Target, a DinB family protein (possibly one domain of it) from a candidate division NC10 bacterium: MMKTEHCVICGKPQPAPADPLKAQAETPGRLGRLTRGLSRAQLLRRPAPGKWSIHEIVCHLADTEVANAWRYRKVLAEDEVGLTAWDQDRWAAGHQYRRQDLRLALEQFRVLRARNLALLKVVGRKMWARTAHHPTFGTLSAGQMLTHLAHHDANHLGQIERIRGRLLQSRAPSAERRG

Starting binder, a nanobody: QVQLVESGGGLVQAGGSLRLSCAASGRGVSRFSMGWFRQAPGKEREIVGAIFKNGGRTYYADSVRGRVTISRDYAQNTVYLQMNSLKPEDTAVYYCAAIYGYGRDEVQDPDFVNYWGQGTQVTVSS

In silico complex, binder last:
Amino acid sequence: MMKTEHCVICGKPQPAPADPLKAQAETPGRLGRLTRGLSRAQLLRRPAPGKWSIHEIVCHLADTEVANAWRYRKVLAEDEVGLTAWDQDRWAAGHQYRRQDLRLALEQFRVLRARNLALLKVVGRKMWARTAHHPTFGTLSAGQMLTHLAHHDANHLGQIERIRGRLLQSRAPSAERRG
Amino acid sequence: QVQLVESGGGLVQAGGSLRLSCAASGRGVSRFSMGWFRQAPGKEREIVGAIFKNGGRTYYADSVRGRVTISRDYAQNTVYLQMNSLKPEDTAVYYCAAIYGYGRDEVQDPDFVNYWGQGTQVTVSS
């Protein structure tokens, strides 16, 4: 009867009627736990050429939250909003993620995530229907953007978990480590 | 709701060329980065290359760089992999992939693939 709805950006199935903000609220704590107990060398170790380290993924999540903070503020208050695309490879290189302070990135992410979720709650769900134009994805509502961000979190959390797992198996022979 | 169907595989002599095609259909397929992965017997699936959404940048694995080209035809919803100077170690099943990702970190990671094709066999004889 009902089809599974899919995310308009990434194509993943929409979760069943879970609070779309709950998963995002949990991400900062999960990042803290996943980075705890790792040395600086472990946090900076890339699992393969061209792959990000845990450190770089955290920086990427923090910068993504900055970009979305601006987008939310525009779309929830202004009409005919155009969004700017950004190049995550150029940001990782240009912002020199490997030299960034991981603790500050985690703190920035935590505070800004909390502030962004509070904004979305205060304005109310009706306001989430407001739209902006993305040069790649076309017309997107604030609701579609926040739902996609939950999928984005989950993808990168999973990525971090896999890297951490490999690091904790430092003596194990593994194809995952051949990069 | 995205479907990917590969074609163009087959047997080729070392040094030869093949062009693989991936016919893509479904809502929003143009919004994905598209890529080709391959899996040799007994090995894990590995990236061959990707083309980022909107026909932009490309990424190629070191093992194939200089020998392959990915292109995308948005009007036909088709992604192509042109492979030249083929070697026996290129023998594998080649899979088309619709990838959630905007950079090199994500497009080479199979866990970021949202949709896979069924695969097409490429065999390079020496």
């Amino acid at each position: 009867m009902m089809k599974t709805e899919h995310c308009v950006i990434c194509g993943k199935p929409q979760p069943a009627p879970a609070d779309p903000l709950k998963a995002q609220a949990e991400t900062p704590g999960r990042l803290g736990r996943l980075t705890r107990g790792l040395s600086r060398a472990q946090l900076l170790r890339r699992p393969a050429p061209g792959k990000w380290s845990i450190h770089e993924i955290v920086c990427h999540l923090a910068d993504t939250e900055v970009a979305n903070a601006w987008r939310y503020r525009k779309v929830l208050a202004e009409d005919e909003v155009g969004l700017t695309a950004w190049d995550q490879d150029r940001w990782a290189a240009g912002h020199q993620y490997r030299r960034q302070d991981l603790r500050l990135a985690l703190e920035q992410f935590r505070v800004l995530r909390a502030r962004n979720l509070a904004l979305l709650k205060v304005v109310g769900r009706k306001m989430w229907a407001r739209t902006a134009h993305h040069p790649t994805f076309g017309t997107l509502s604030a609701g579609q953007m926040l739902t996609h961000l939950a999928h984005h979190d989950a993808n990168h959390l999973g990525q971090i978990e896999r890297i951490r797992g490999r690091l904790l198996q430092s003596r194990a022979p593994s194809a995952e480590r051949r990069g | 709701q995205v479907q990917l169907v590969e074609s163009g595989g087959g047997l080729v002599q070392a040094g030869g060329s093949l062009r693989l095609s991936c016919a893509a259909s479904g809502r929003g397929v143009s919004r994905f980065s598209m890529g080709w992965f391959r899996q040799a017997p007994g090995k894990e699936r590995e990236i061959v290359g990707a083309i980022f959404k909107n026909g932009g940048r490309t990424y190629y694995a070191d093992s194939v760089r200089g020998r392959v080209t990915i292109s995308r035809d948005y009007a036909q919803n088709t992604v192509y992999l042109q492979m030249n100077s083929l070697k026996p170690e290129d023998t594998a099943v080649y899979y088309c992939a619709a990838i959630y990702g905007y950079g090199r970190d994500e497009v080479q990671d199979p866990d970021f693939v949202n949709y896979w094709g069924q695969g097409t066999q490429v065999t390079v004889s020496s």

Both chains are numbered sequentially, without an antibody numbering scheme. The target site includes a loop stretch from H6 to K12, another around K51 and W52, helical Q88 and D89, a helical face from H148 to R166, and T136 and F137. The nanobody reaches it mostly through CDR3, with additional contacts from CDR1 and CDR2.

All structures and outcomes here are computed, and none is a laboratory measurement. Each mutant is compared with the template, the leading design at that point, which is initially the starting nanobody.

## F112L

Predicted affinity is much lower with F112L. In the template, this CDR3 phenylalanine lies against the target's N155, H156 and Q159. Leucine is still hydrophobic but smaller and not flat, so it may cover that helical surface poorly. The mutant has no reliable docked position to confirm this.

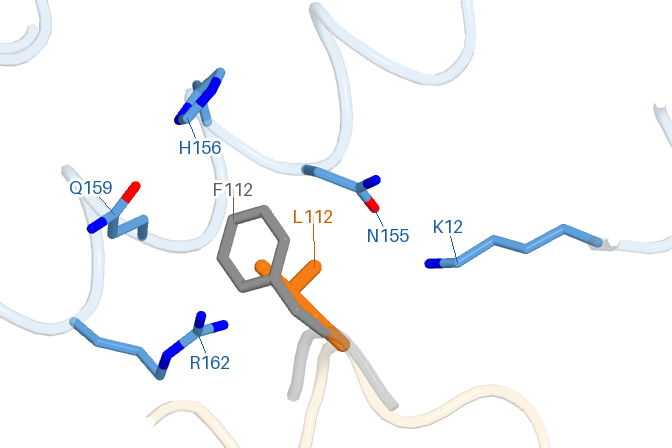
F112L near target N155, H156 and Q159, with the old side chain in gray, the new one in orange and target residues in blue. The close-ups each come from a single predicted structure, whose polar contacts are dashed; some don't hold up in repeat predictions, and the text doesn't count them.

## E106L

E106L is expected to hurt badly. The CDR3 glutamate hydrogen-bonds to target Q88 and H156 and rests against the latter. Leucine cannot make those bonds, which plausibly explains why the model no longer places the nanobody with confidence.

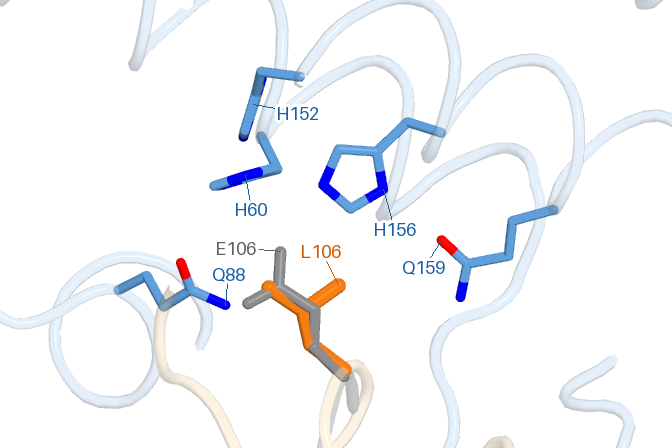
E106L overlaid on the template's pose, near target H60, Q88, H152 and H156.

## G103R + F112P

Computed binding goes down sharply for G103R + F112P, and the pose becomes uncertain. G103 in CDR3 only grazes target Q88 and D89, where arginine may not fit. Proline removes the ring at 112 and constrains the backbone. Either could be responsible.

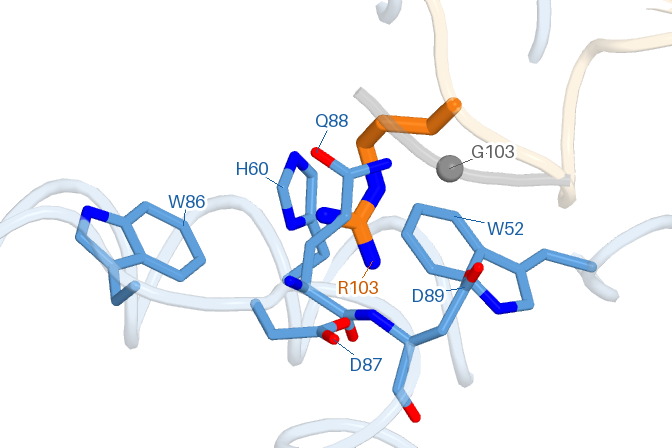
G103R overlaid on the template's pose, near target W52, Q88 and D89.

## Y100R + E106Q

Y100R + E106Q is far inferior by the score. Y100 in CDR3 sits against target C10, H148 and H152 and hydrogen-bonds to H148; arginine puts a positive charge there. Glutamine keeps the shape of E106 but loses its charge. With no dependable pose, the two effects cannot be separated.

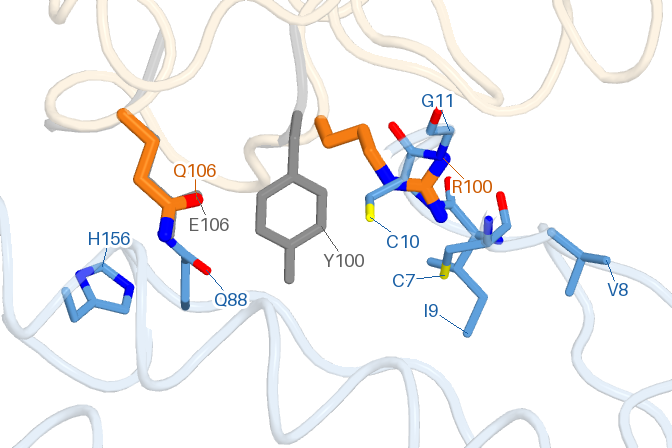
Y100R + E106Q overlaid on the template's pose, with target I9, C10, Q88 and H156.

## G103N + D105T

With G103N + D105T, predicted affinity is far lower. D105 in CDR3 forms a salt bridge with target K51, nestles against W52, and hydrogen-bonds to the W52 backbone and Q159. Threonine cannot keep the salt bridge, while asparagine adds bulk at 103. The docking is too uncertain to show which matters more.

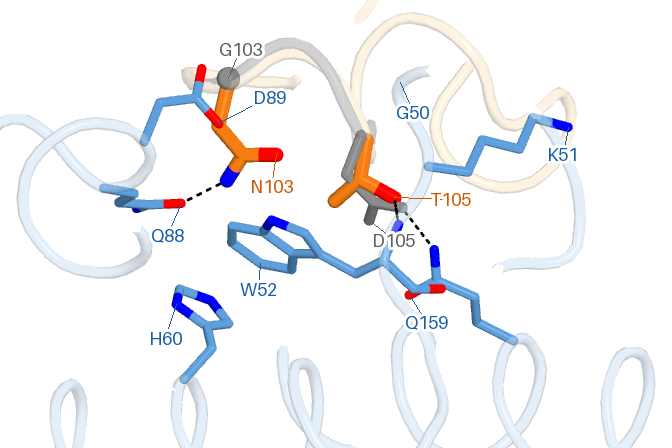
G103N + D105T near target K51, W52, Q88, D89 and Q159.

## E106H + Y115F

E106H + Y115F is expected to hurt a great deal. Histidine replaces the carboxylate facing target Q88 and H156 with a bulkier, mostly neutral ring. Y115, at the end of CDR3, hydrogen-bonds to the backbone of target G11, and phenylalanine lacks its hydroxyl. Both changes could cost polar contacts, but no trustworthy pose emerges.

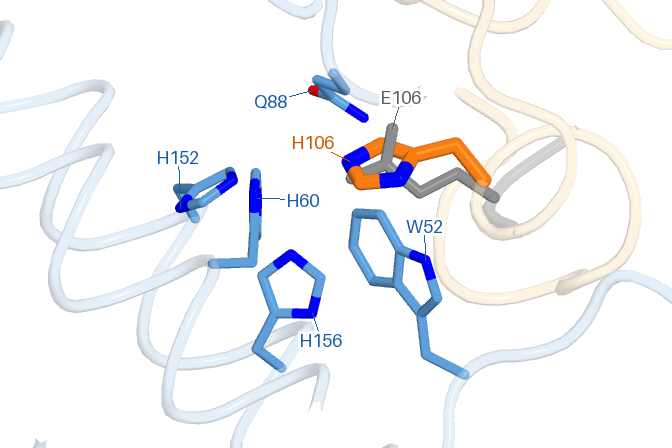
E106H near target H60, Q88, H152 and H156.

## D109S

D109S alone sends computed binding down steeply. This CDR3 aspartate forms salt bridges with both K51 and R162 of the target. Serine is short and neutral, and although the resulting complex is poorly defined, the likely lesson is that these basic residues need an acidic partner.

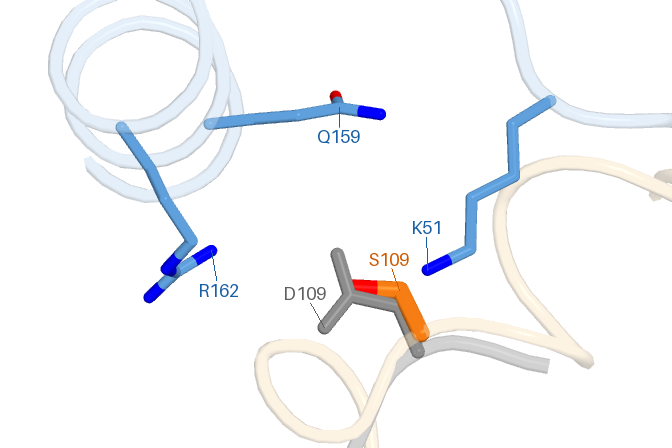
D109S near target K51, Q159 and R162.

## G103E + D109E

By the score, G103E + D109E is much inferior, and its placement is unreliable. Glutamate at 109 retains the charge facing target K51 and R162. At 103 it introduces bulk and a negative charge near target D89. That makes G103E the likelier culprit on chemical grounds, though this pair cannot establish it.

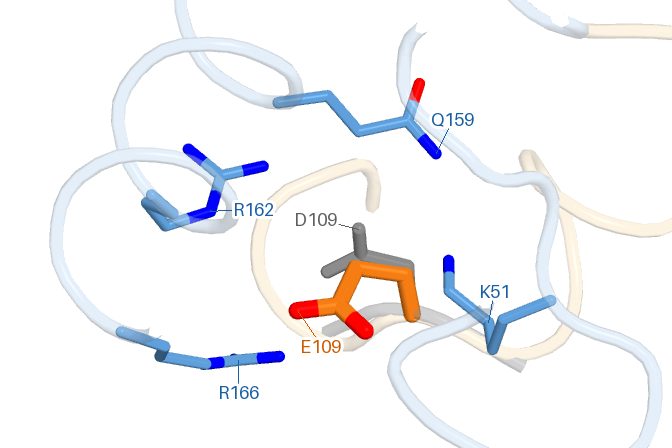
D109E overlaid on the template's pose, near target K51, Q159, R162 and R166.

## F112N + Y115W

Predicted affinity is lower for F112N + Y115W. N112 hydrogen-bonds to target N155 but gives up the ring's broad contact with the helix. W115 loses the bond to the target G11 backbone and finds no lasting replacement. Elsewhere, binder Y100 gains contact with K12, while binder D111 stops leaning on R162. The new contacts apparently do not cover the losses.

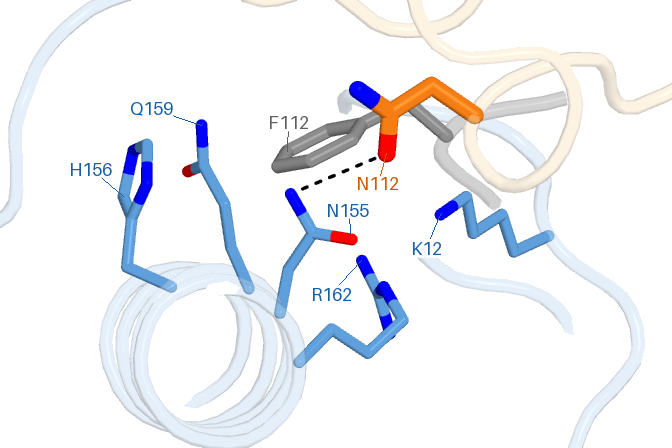
F112N near target N155, H156 and Q159.

## G103A

G103A is expected to hurt severely. Adding just a methyl group beside target Q88 and D89 leaves the model unable to settle on a pose. Glycine's faint contacts do not explain this. The loop may need its backbone freedom or its lack of a side chain, which would also fit the arginine, asparagine and glutamate results.

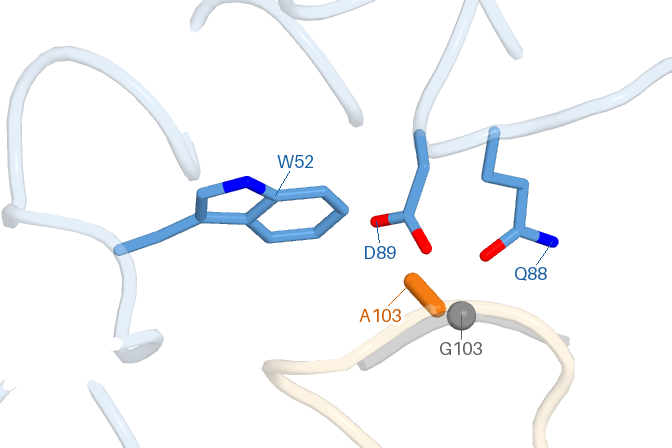
G103A near target W52, Q88 and D89.

## D109E + N114S

Computed binding goes up with D109E + N114S. The longer E109 keeps the salt bridges to target K51 and R162, adds close contact with K51 and Q159, and hydrogen-bonds to Q159. S114 in CDR3 preserves the bond to the target C10 backbone but no longer touches K12.

Other binder residues adjust. Y100 reaches I9, E106 bonds to H152, and D111 gains a backbone hydrogen bond with K12. Meanwhile N54 loses its bond to T136, and D111 and F112 lose packing against R162 and Q159, respectively. The extra reach at 109 is a plausible cause of the gain, but neither mutation is tested alone. Both go into the template.

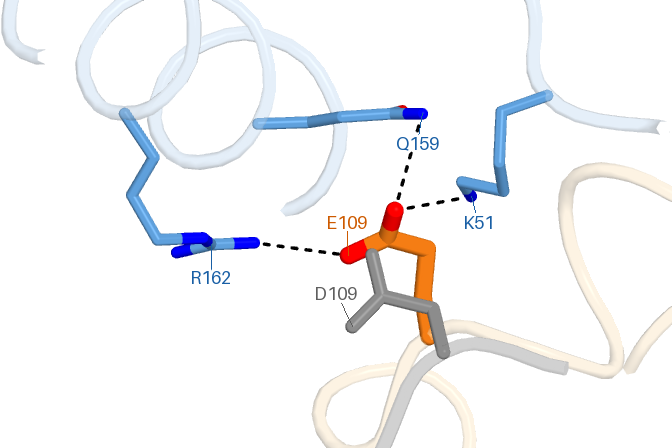
D109E near target K51, Q159 and R162.

## E106N

E106N is far inferior to the new template by the score. E106 now hydrogen-bonds to target H60, Q88, H152 and H156, whereas the shorter, neutral asparagine keeps only the bond to Q88. Binder Y102 also loses contact with F137, and E109 its bond to Q159, although Q108 gains one to the P49 backbone. The histidine cluster seems to need glutamate's reach, its charge, or both.

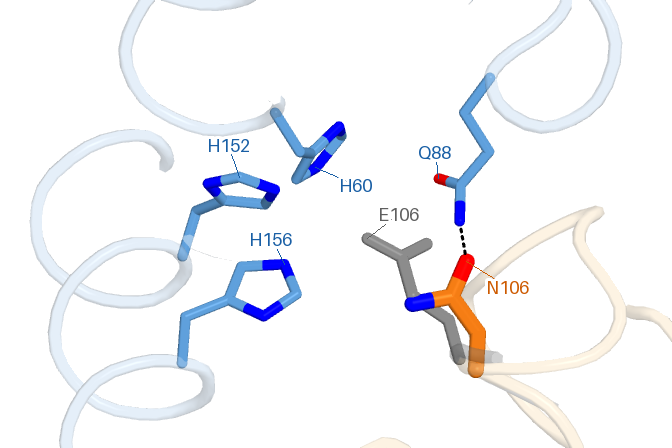
E106N near target H60, Q88, H152 and H156.

## Y100L

Predicted affinity is higher with Y100L. Leucine keeps the tyrosine's contacts with target I9, C10 and F137 while giving up H148, hydrogen bond included. The contacts alone do not explain the gain, but a compact hydrophobic side chain may suit this largely nonpolar patch better. L100 joins the template.

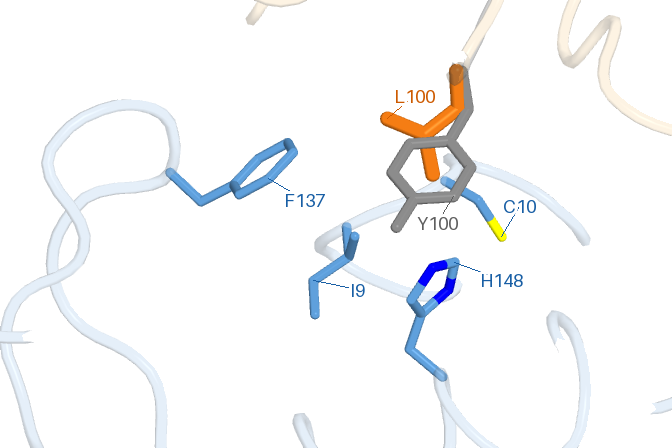
Y100L near target I9, C10, F137 and H148.

## N54V

N54V leaves computed binding about the same. This CDR2 position has no persistent target contact in the current template, and valine adds none. Binder Y115 loses its bond to the target G11 backbone without evident cost. The template keeps N54.

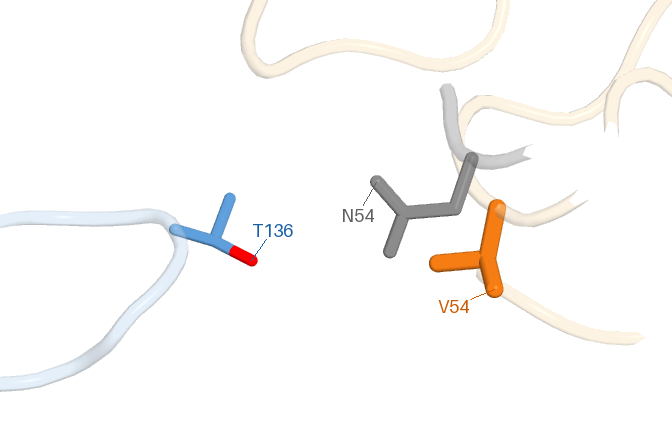
N54V near target T136.

## F112Y

F112Y is expected to hurt heavily. The template's phenylalanine fits against target H152, N155 and H156, and with tyrosine no convincing pose is found. The added hydroxyl may lack room or a bonding partner. Together with the leucine result, this suggests that fit matters beyond being hydrophobic or aromatic.

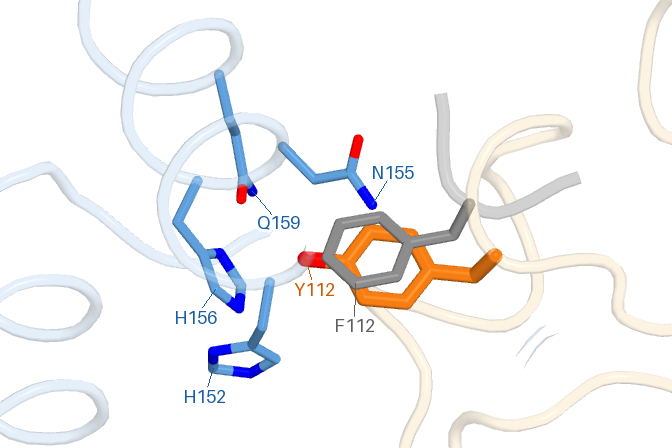
F112Y near target H152, N155, H156 and Q159.

## D105E + D111N

Computed binding goes down for D105E + D111N. E105 keeps the salt bridge to target K51 and the bonds to W52 and Q159, but loses the backbone hydrogen bond with K51. N111 in CDR3 trades the salt bridge with target R162 for a hydrogen bond to the N155 backbone. Binder E106 and E109 also lose packing against H156 and K51, respectively. The missing charge, the longer side chain or both could be responsible, and neither mutation is kept.

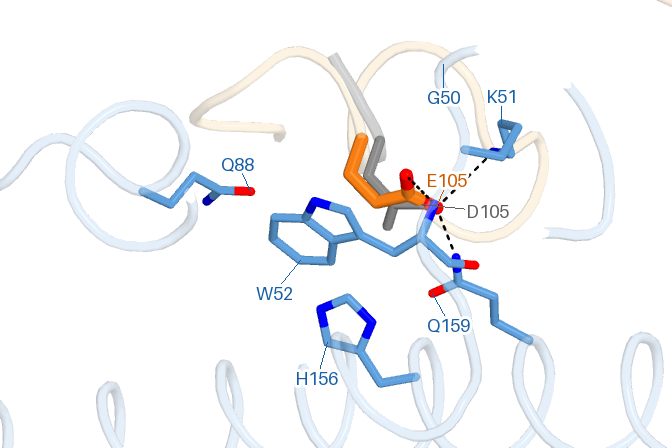
D105E near target K51, W52 and Q159.

## What the predictions favor

The best design overall is Y100L + D109E + N114S. Its predicted affinity is higher than the starting nanobody's, and its modelled interface is moderately confident.

Final sequence: QVQLVESGGGLVQAGGSLRLSCAASGRGVSRFSMGWFRQAPGKEREIVGAIFKNGGRTYYADSVRGRVTISRDYAQNTVYLQMNSLKPEDTAVYYCAAILGYGRDEVQEPDFVSYWGQGTQVTVSS

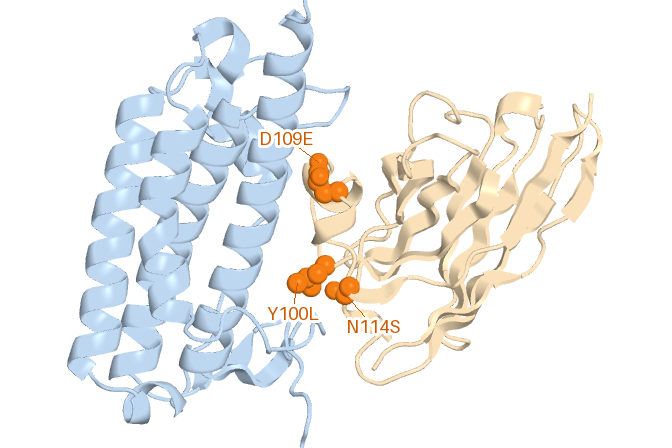
The final complex, with the target in pale blue, the binder in pale orange and the side chains that differ from the start as orange spheres.

The predictions favor an acidic CDR3 against this target. They call for glutamate at 106 to reach target H60, Q88, H152 and H156, and an acid at 109 between K51 and R162, with glutamate in the best design. Binder D105 and D111 also pair with K51 and R162, respectively, and look worth keeping, although they are only changed alongside other mutations.

On the nonpolar side, the model prefers phenylalanine at 112 against the target helix, and leucine over tyrosine at 100 against I9, C10 and F137. Position 103 is best left as glycine. Serine at 114 is enough to keep the bond to the target C10 backbone, and position 54 tolerates valine. The changes to avoid, by these predictions, are neutralizing 106 or 109, adding a side chain at 103, and replacing F112, even with a close relative.